Interviewer: The target is a cupin domain-containing protein from Myxococcota: MQIGHGPPSRRQAMFGGHGEVLVWDLLAGQPAAPFTSVLSCVLEAGGHVGRHVQQRDSEIVVGLTGCGEATVDGRAQPFGPGTVVFLPFRSTLELRNERADAPLRYLIVKATPAASEPKPAPARDDEPPER

The starting antibody Fv is: VH: QVQLQQSDAELVKPGASVKISCKASGYTFTNYNIHWAKQKPEQGLEWIGYIDPEKGSTKYNEKFKGKATLTADKSSSTAYMQLNSLTSEDSAVYFCKRDGIDHWGQGTTLTVSS VL: DIQMTQSPASLSVSVGETVTITCRASENLDDYLAWYQQKQGKSPQLLVYAADKLEDGVPSRFSGSGSGTQYSLKINSLQSEDFGSYYCQHEINNLLTFGGGTRLEIK

Predicted complex (target, then binder):
């Protein structure tokens, strides 16, 4: 696999956002279980990938170049080179490129989620009431 | 477990206002938007709008602008919808729903009657 | 705004029959399409998400299909508990849209 080679797919206004995202499918259909995709992406200057649910896979997003903001399950954080974001199955992601003058480049790795676990007792879900 | 508990049924007169509540538990309230939907008897669901409980920002279906006002109280993890200038056309069941795939409130029946 | 047209609006059918309900969208939904069942007096219950993924605990006689702008819910060999209303629903970027609904009645 090699980032930036060949023609990308061009996507406009992803998930109700705005601007262009260039997408390279680095697996290109090759079997790689449990990984379902490895994508190289470029979000244009000022672009926005709208808030959306990870409805099929768990996802890792890795910042390569540029500066932006990733919002994961409602929590915004800076997103840039070396940032690694984990998106469990059914979590939400939103990405913004806050630069007017430079693209935001990142990788996405998607994997089949683990088989469903028995649901936890009410006091032990994803532990929002820690302590 | 995620739960959305709505306030009890309301019977009100035309021209009045009502405020319906949706109390959230089992997750971090400010991390997810709360949507509201209307369902008249024997009819389909209509999206009213949402509120972002962290920022207080809202978005409304144009049909409900001026009719509905959405608010949220972080300290009580409760979202509210106020409906103004009630008419018989506002008689319906109103649902809150967290953003994401699942999680609905149980519904609040509003009857507007002379 | 996304428009979703659900058909048919109602059906009168017998136990044991197979039913297909469709949902057409004004633009590509990227499989962000869910199907809900609603019994009278109850809140909607999730049946299918991601266009074709069955929610845990939902009987296998339910299946979802489709992509792009056209999606379907199929119910094989209807049971008496399947009568009620069905809705398609789409949500991205904090916008939530419902189809008009399909009322499924016993013949």
């Amino acid at each position: 696999m090699q980032i930036g080679h060949g023609p990308p797919s061009r996507r406009q206004a992803m998930f109700g956002g705005h601007g262009e995202v260039l997408v390279w499918d680095l697996l290109a259909g090759q079997p790689a279980a449990p990984f379902t995709s490895v994508l190289s992406c470029v979000l244009e200057a000022g672009g926005h990938v709208g808030r959306h649910v990870q409805q099929r896979d768990s996802e890792i997003v890795v910042g390569l170049t540029g500066c932006g903001e990733a919002t994961v399950d409602g929590r915004a954080q800076p997103f840039g080179p070396g940032t690694v974001v984990f998106l469990p199955f059914r979590s939400t992601l939103e990405l913004r490129n806050e630069r007017a003058d430079a693209p935001l480049r990142y990788l996405i790795v998607k994997a089949t989620p683990a088989a469903s676990e028995p649901k936890p007792a009410p006091a032990r879900d994803d532990e929002p009431p820690e302590r | 477990q995620v739960q959305l508990q709505q306030s009890d049924a309301e019977l009100v007169k035309p021209g009045a206002s009502v405020k319906i509540s949706c109390k959230a538990s089992g997750y971090t309230f400010t991390n997810y938007n709360i949507h509201w939907a209307k369902q008249k008897p024997e009819q389909g669901l209509e999206w009213i709008g949402y509120i972002d409980p962290e920022k207080g920002s809202t978005k409304y279906n144009e049909k409900f602008k001026g009719k509905a006002t959405l608010t949220a109280d972080k300290s009580s993890s409760t979202a509210y919808m106020q409906l103004n200038s009630l008419t018989s056309e506002d008689s319906a069941v109103y649902f809150c729903k967290r953003d994401g795939i699942d999680h609905w409130g149980q519904g609040t029946t509003l009857t507007v009657s002379s | 705004d996304i428009q979703m047209t659900q058909s048919p609006a109602s059906l009168s059918v017998s136990v044991g029959e197979t039913v297909t309900i469709t949902c057409r969208a004004s633009e590509n939904l990227d499989d962000y399409l869910a199907w809900y069942q609603q019994k009278q007096g109850k809140s909607p219950q999730l049946l299918v998400y991601a266009a074709d993924k069955l929610e845990d605990g939902v009987p296998s006689r339910f299946s979802g299909s489709g992509s792009g702008t056209q999606y379907s819910l199929k119910i094989n060999s209807l049971q008496s508990e399947d009568f009620g209303s069905y809705y398609c629903q789409h949500e991205i970027n904090n916008l939530l849209t419902f189809g008009g609904g399909t009322r499924l009645e016993i013949k």

All structures and binding outcomes discussed here are computed predictions, not measurements.

With each chain numbered sequentially, what does light-chain Asn93 to Ile do?

Designer: This CDR-L3 asparagine rests against target Gly16 and hydrogen-bonds to its backbone, while its own backbone pairs with that of target Arg51. Predicted affinity falls sharply, and no reliable pose emerges. Isoleucine probably cannot replace the amide's polar grip on the loop.

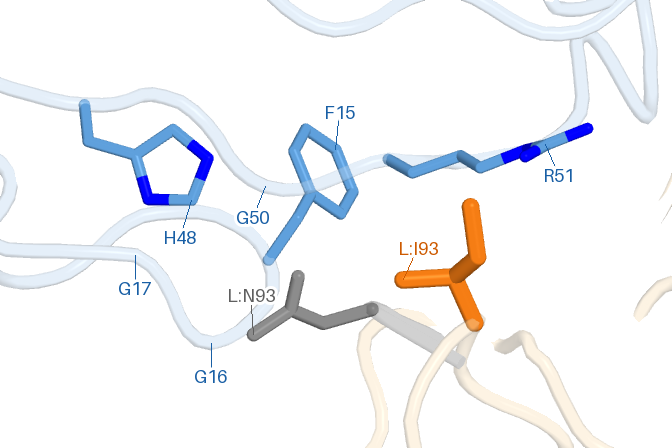
Light-chain Asn93 to Ile, overlaid on the earlier pose near target Gly16 and Arg51, with the old side chain gray, the new orange and target residues blue. The close-ups each come from a single predicted structure, whose polar contacts are dashed; only those that persist from model to model count as bonds in the text.

Interviewer: What about heavy-chain Gly26 to Leu with light-chain Tyr32 to Trp?

Designer: The glycine has no lasting contact. The tyrosine lies against target Phe15, His52, Val53 and Gln55 and hydrogen-bonds to the Val53 backbone. This is a much poorer predicted binder, with no dependable placement. Tryptophan may be too bulky, though neither replacement is isolated.

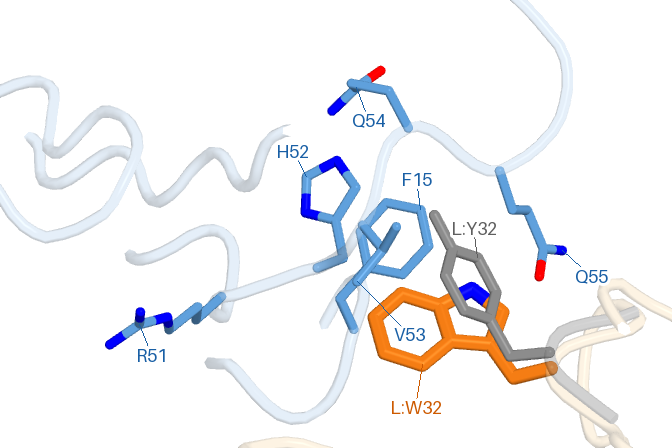
Light-chain Tyr32 to Trp, overlaid on the earlier pose near target Phe15, His52, Val53 and Gln55.

Interviewer: And light-chain Asp31 to Ser with light-chain Asn94 to Tyr?

Designer: The aspartate forms a salt bridge with target Arg56 and a backbone hydrogen bond to Gln55; the asparagine grazes target Arg51. Predicted affinity is about level, so the starting design remains the incumbent. In a shifted pose, serine only brushes its neighbors, tyrosine leans on Arg51, and heavy-chain Asp102 pairs with target Arg90. Gains and losses seem to cancel.

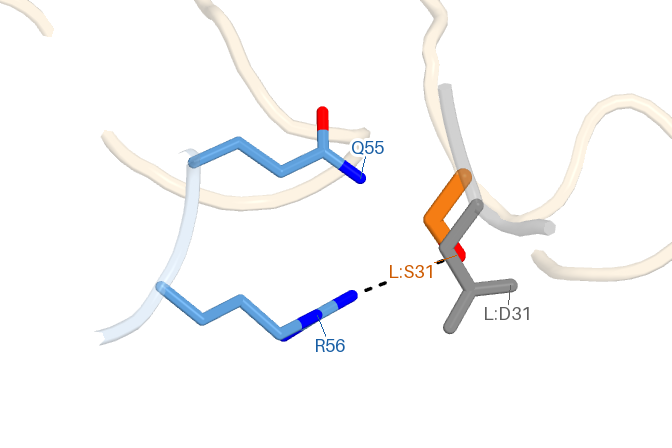
Light-chain Asp31 to Ser beside target Gln55 and Arg56.

Interviewer: How does heavy-chain Tyr32 to Asn fare with light-chain Tyr32 to Phe?

Designer: The heavy-chain tyrosine touches and hydrogen-bonds to target Asp73, while the light-chain one bonds to the target Val53 backbone. The calculation disfavors the pair and leaves the pose uncertain. Losing either hydroxyl could be responsible.

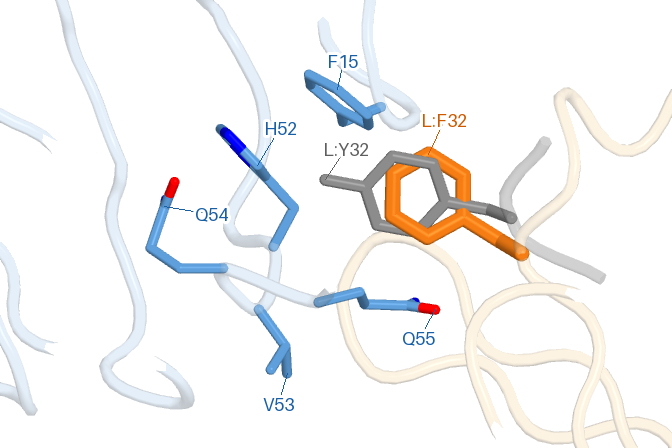
Light-chain Tyr32 to Phe beside target Phe15, His52, Val53 and Gln55.

Interviewer: What happens with light-chain Tyr49 to Asp?

Designer: This framework ring sits against target Phe89 and Arg90. Predicted affinity hardly moves, and the incumbent stays. The antibody adopts a different pose, where a salt bridge from the aspartate to target Arg56 may compensate for the lost ring.

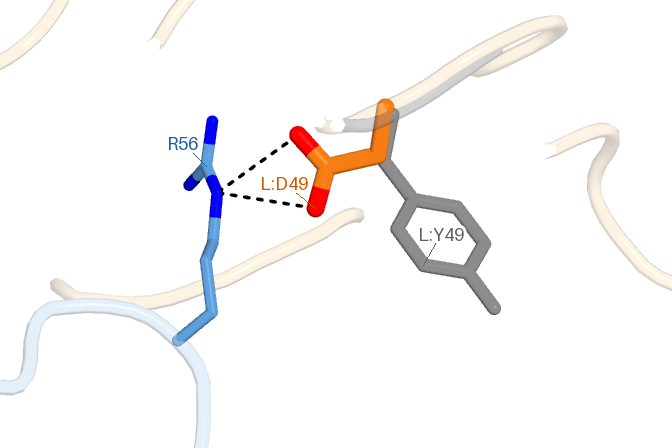
Light-chain Tyr49 to Asp near target Arg56, with the old binder overlaid on the new pose.

Interviewer: And heavy-chain Asp99 to Val?

Designer: That CDR-H3 aspartate makes a salt bridge with target Arg51. Predicted affinity increases, making this design the incumbent. Valine settles against target Val53 and the pose shifts. Heavy-chain Thr30 and Asn31 gain hydrogen bonds, while heavy-chain Tyr32 releases target Asp73 and heavy-chain Ile101 leaves Val53. The new packing and bonds plausibly outweigh the losses.

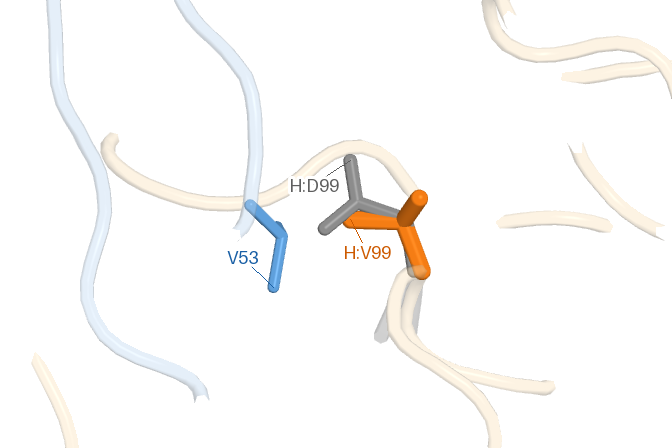
Heavy-chain Asp99 to Val near target Val53, with the old binder overlaid on the new pose.

Interviewer: What does heavy-chain Asn31 to Pro do?

Designer: This CDR-H1 asparagine now touches target Asp73 and Thr92 and hydrogen-bonds to Thr92, the Gly74 backbone and, through its own backbone, Arg51. Predicted affinity rises sharply, and the replacement is kept. Proline retains the bond to Arg51 and fits against Asp73 and Gly74, while heavy-chain Tyr32 regains its bond to Asp73. Proline's ring restricts the backbone, perhaps holding the loop in a suitable shape.

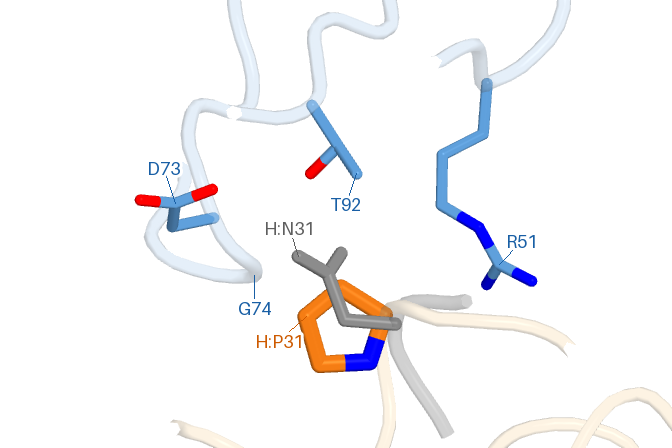
Heavy-chain Asn31 to Pro among target Arg51, Asp73, Gly74 and Thr92.

Interviewer: How about heavy-chain Val99 to Glu with light-chain Lys53 to Asn?

Designer: The valine touches target Val53; the lysine has no stable partner. This is a better predicted binder, so both replacements join the incumbent. Glutamate still lies against Val53, asparagine makes no lasting contact, and light-chain Asp31 recovers its salt bridge with target Arg56. Glutamate's extra methylene may permit packing that aspartate misses, and lower positive charge may suit this arginine-rich surface, but the credit cannot be divided.

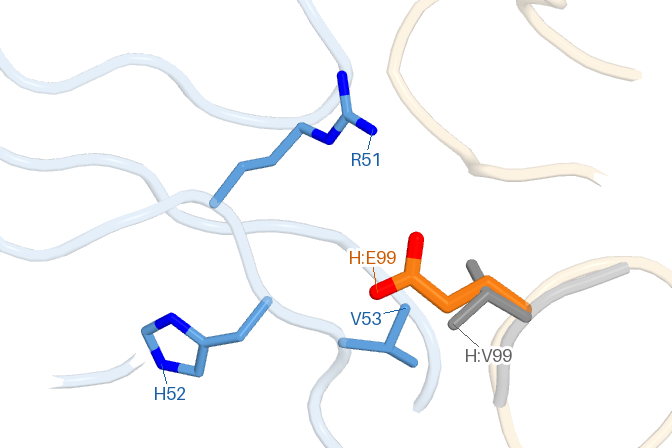
Heavy-chain Val99 to Glu beside target Arg51, His52 and Val53.

Interviewer: And heavy-chain Pro31 to Asn with heavy-chain Asn33 to Asp?

Designer: The proline contacts target Arg51, Asp73 and Gly74, and heavy-chain Asn33 hydrogen-bonds to Arg51. Predicted affinity decreases greatly. The restored asparagine bonds to Arg51 and the Asp73 backbone, but the new aspartate scarcely reaches Arg51, which pairs with heavy-chain Glu99. Given proline's earlier effect, its removal probably matters, and the lost Asn33 bond may contribute.

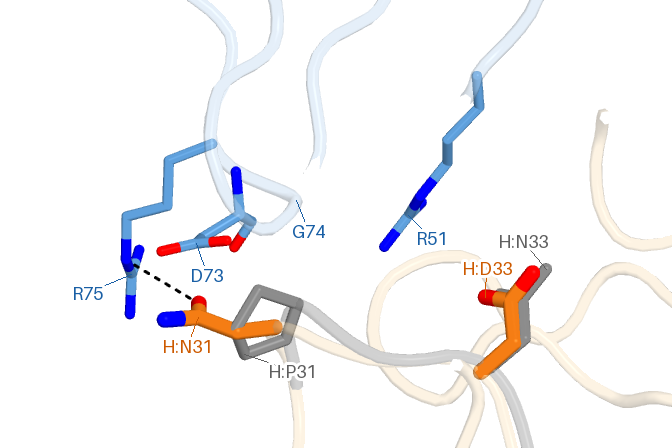
Heavy-chain Pro31 to Asn and Asn33 to Asp near target Arg51, Asp73 and Gly74, with the old binder overlaid on the new pose.

Interviewer: What about heavy-chain Asp52 to Glu with light-chain Tyr32 to Trp?

Designer: The CDR-H2 aspartate forms a salt bridge with target Arg51, and the tyrosine now rests on target Gln55. The design is strongly disfavored by the calculation and cannot be placed reliably. Either larger side chain might crowd the interface.

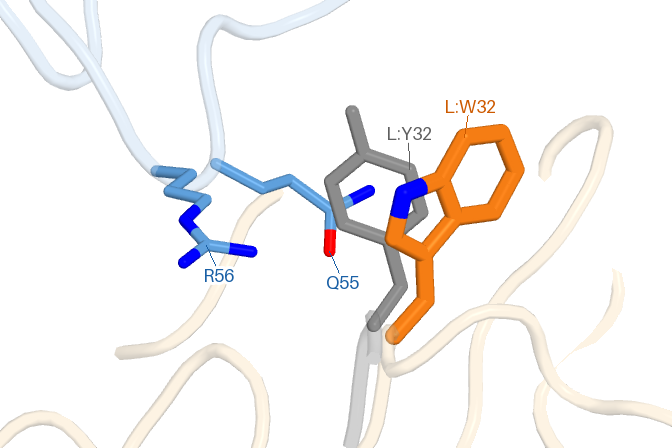
Light-chain Tyr32 to Trp, overlaid on the earlier pose near target Gln55 and Arg56.

Interviewer: What comes of heavy-chain Ile101 to Gln with heavy-chain Asp102 to Ile?

Designer: The isoleucine nestles against target Gln55 and Phe89, while the aspartate skims target Arg90. Predicted affinity falls. Glutamine hydrogen-bonds to Gln55 and the new isoleucine meets Arg90, perhaps too little to repay the lost Phe89 packing and negative charge.

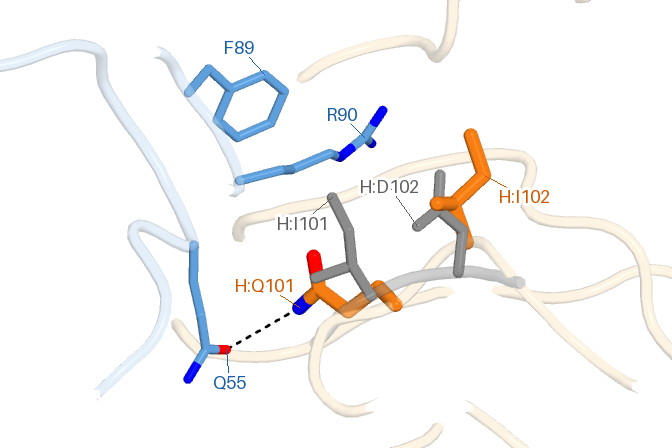
Heavy-chain Ile101 to Gln and Asp102 to Ile beside target Gln55, Phe89 and Arg90.

Interviewer: And light-chain Tyr32 to Arg with light-chain Ala50 to Tyr?

Designer: The old residues touch target Gln55 and Arg56, respectively. The result is a far poorer predicted binder without a trustworthy pose. Positive charge near Arg56, or a ring in alanine's small space, could explain it.

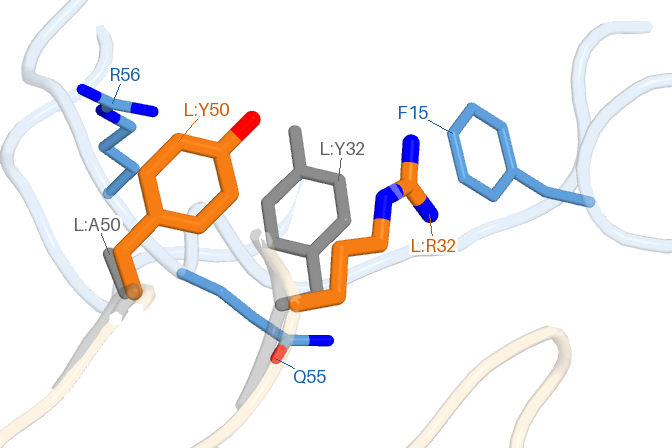
Light-chain Tyr32 to Arg and Ala50 to Tyr, overlaid on the earlier pose near target Phe15, Gln55 and Arg56.

Interviewer: How does light-chain Tyr49 to Arg fare?

Designer: The incumbent's tyrosine lies against target Phe89. Predicted affinity decreases steeply, and the pose is unresolved. Since aspartate is tolerated here in the starting design, repulsion from the target's arginines seems a likelier cause than ring loss alone.

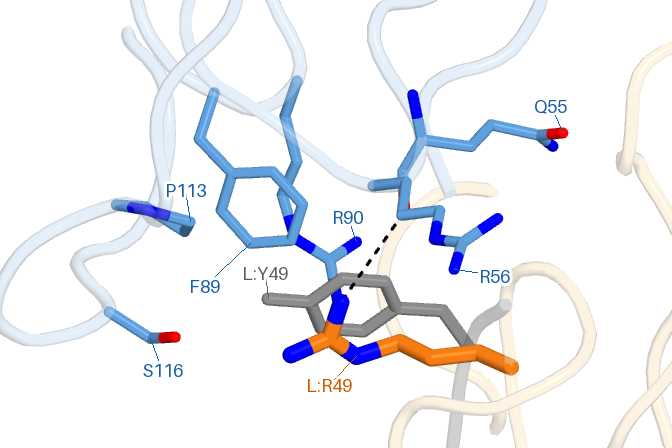
Light-chain Tyr49 to Arg near target Arg56, Phe89 and Arg90.

Interviewer: What about light-chain Glu55 to Ala?

Designer: This CDR-L2 glutamate makes a salt bridge with target Arg90. The calculation disfavors the replacement. Alanine keeps no steady contact, suggesting that the charge pair contributes.

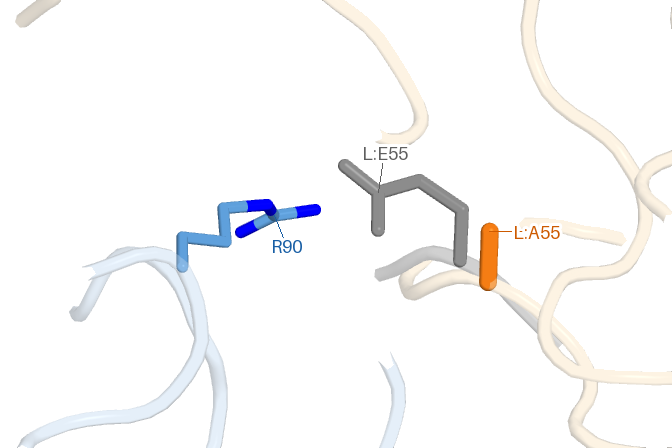
Light-chain Glu55 to Ala near target Arg90.

Interviewer: Which design is best overall?

Designer: The one carrying heavy-chain Asn31 to Pro, heavy-chain Asp99 to Glu and light-chain Lys53 to Asn. It is a far better predicted binder than the start, with a confidently modelled interface.

Its sequence is: VH: QVQLQQSDAELVKPGASVKISCKASGYTFTPYNIHWAKQKPEQGLEWIGYIDPEKGSTKYNEKFKGKATLTADKSSSTAYMQLNSLTSEDSAVYFCKREGIDHWGQGTTLTVSS VL: DIQMTQSPASLSVSVGETVTITCRASENLDDYLAWYQQKQGKSPQLLVYAADNLEDGVPSRFSGSGSGTQYSLKINSLQSEDFGSYYCQHEINNLLTFGGGTRLEIK

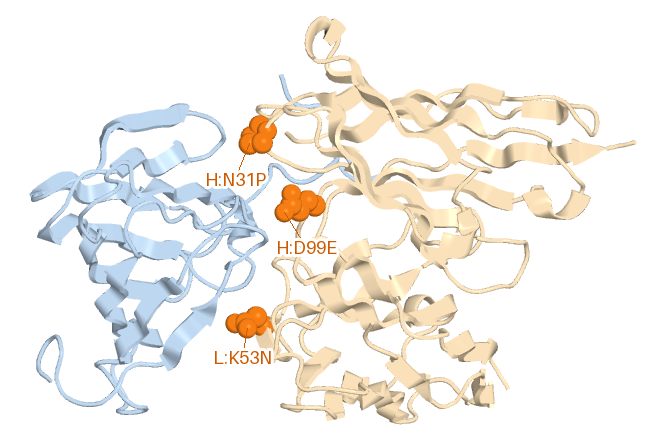
The final complex, with the target pale blue, the binder pale orange and side chains that differ from the start as orange spheres.

Interviewer: What does this target want from a binder?

Designer: The predictions favor proline at heavy-chain 31 against target Asp73 and Gly74, and a side chain at heavy-chain 99 that packs against target Val53, as valine and glutamate do. They favor acidic partners for the target's arginines: heavy-chain Asp52 for Arg51, aided by neutral heavy-chain Asn33, light-chain Asp31 for Arg56, and light-chain Glu55 for Arg90. Hydrophobic contact with target Phe89 comes from heavy-chain Ile101 and light-chain Tyr49.

They argue against arginine at light-chain 49 and, in the starting pose, isoleucine at light-chain 93. They also favor keeping tyrosine at position 32 of both chains and a small residue at light-chain 50, although that evidence comes only from paired replacements.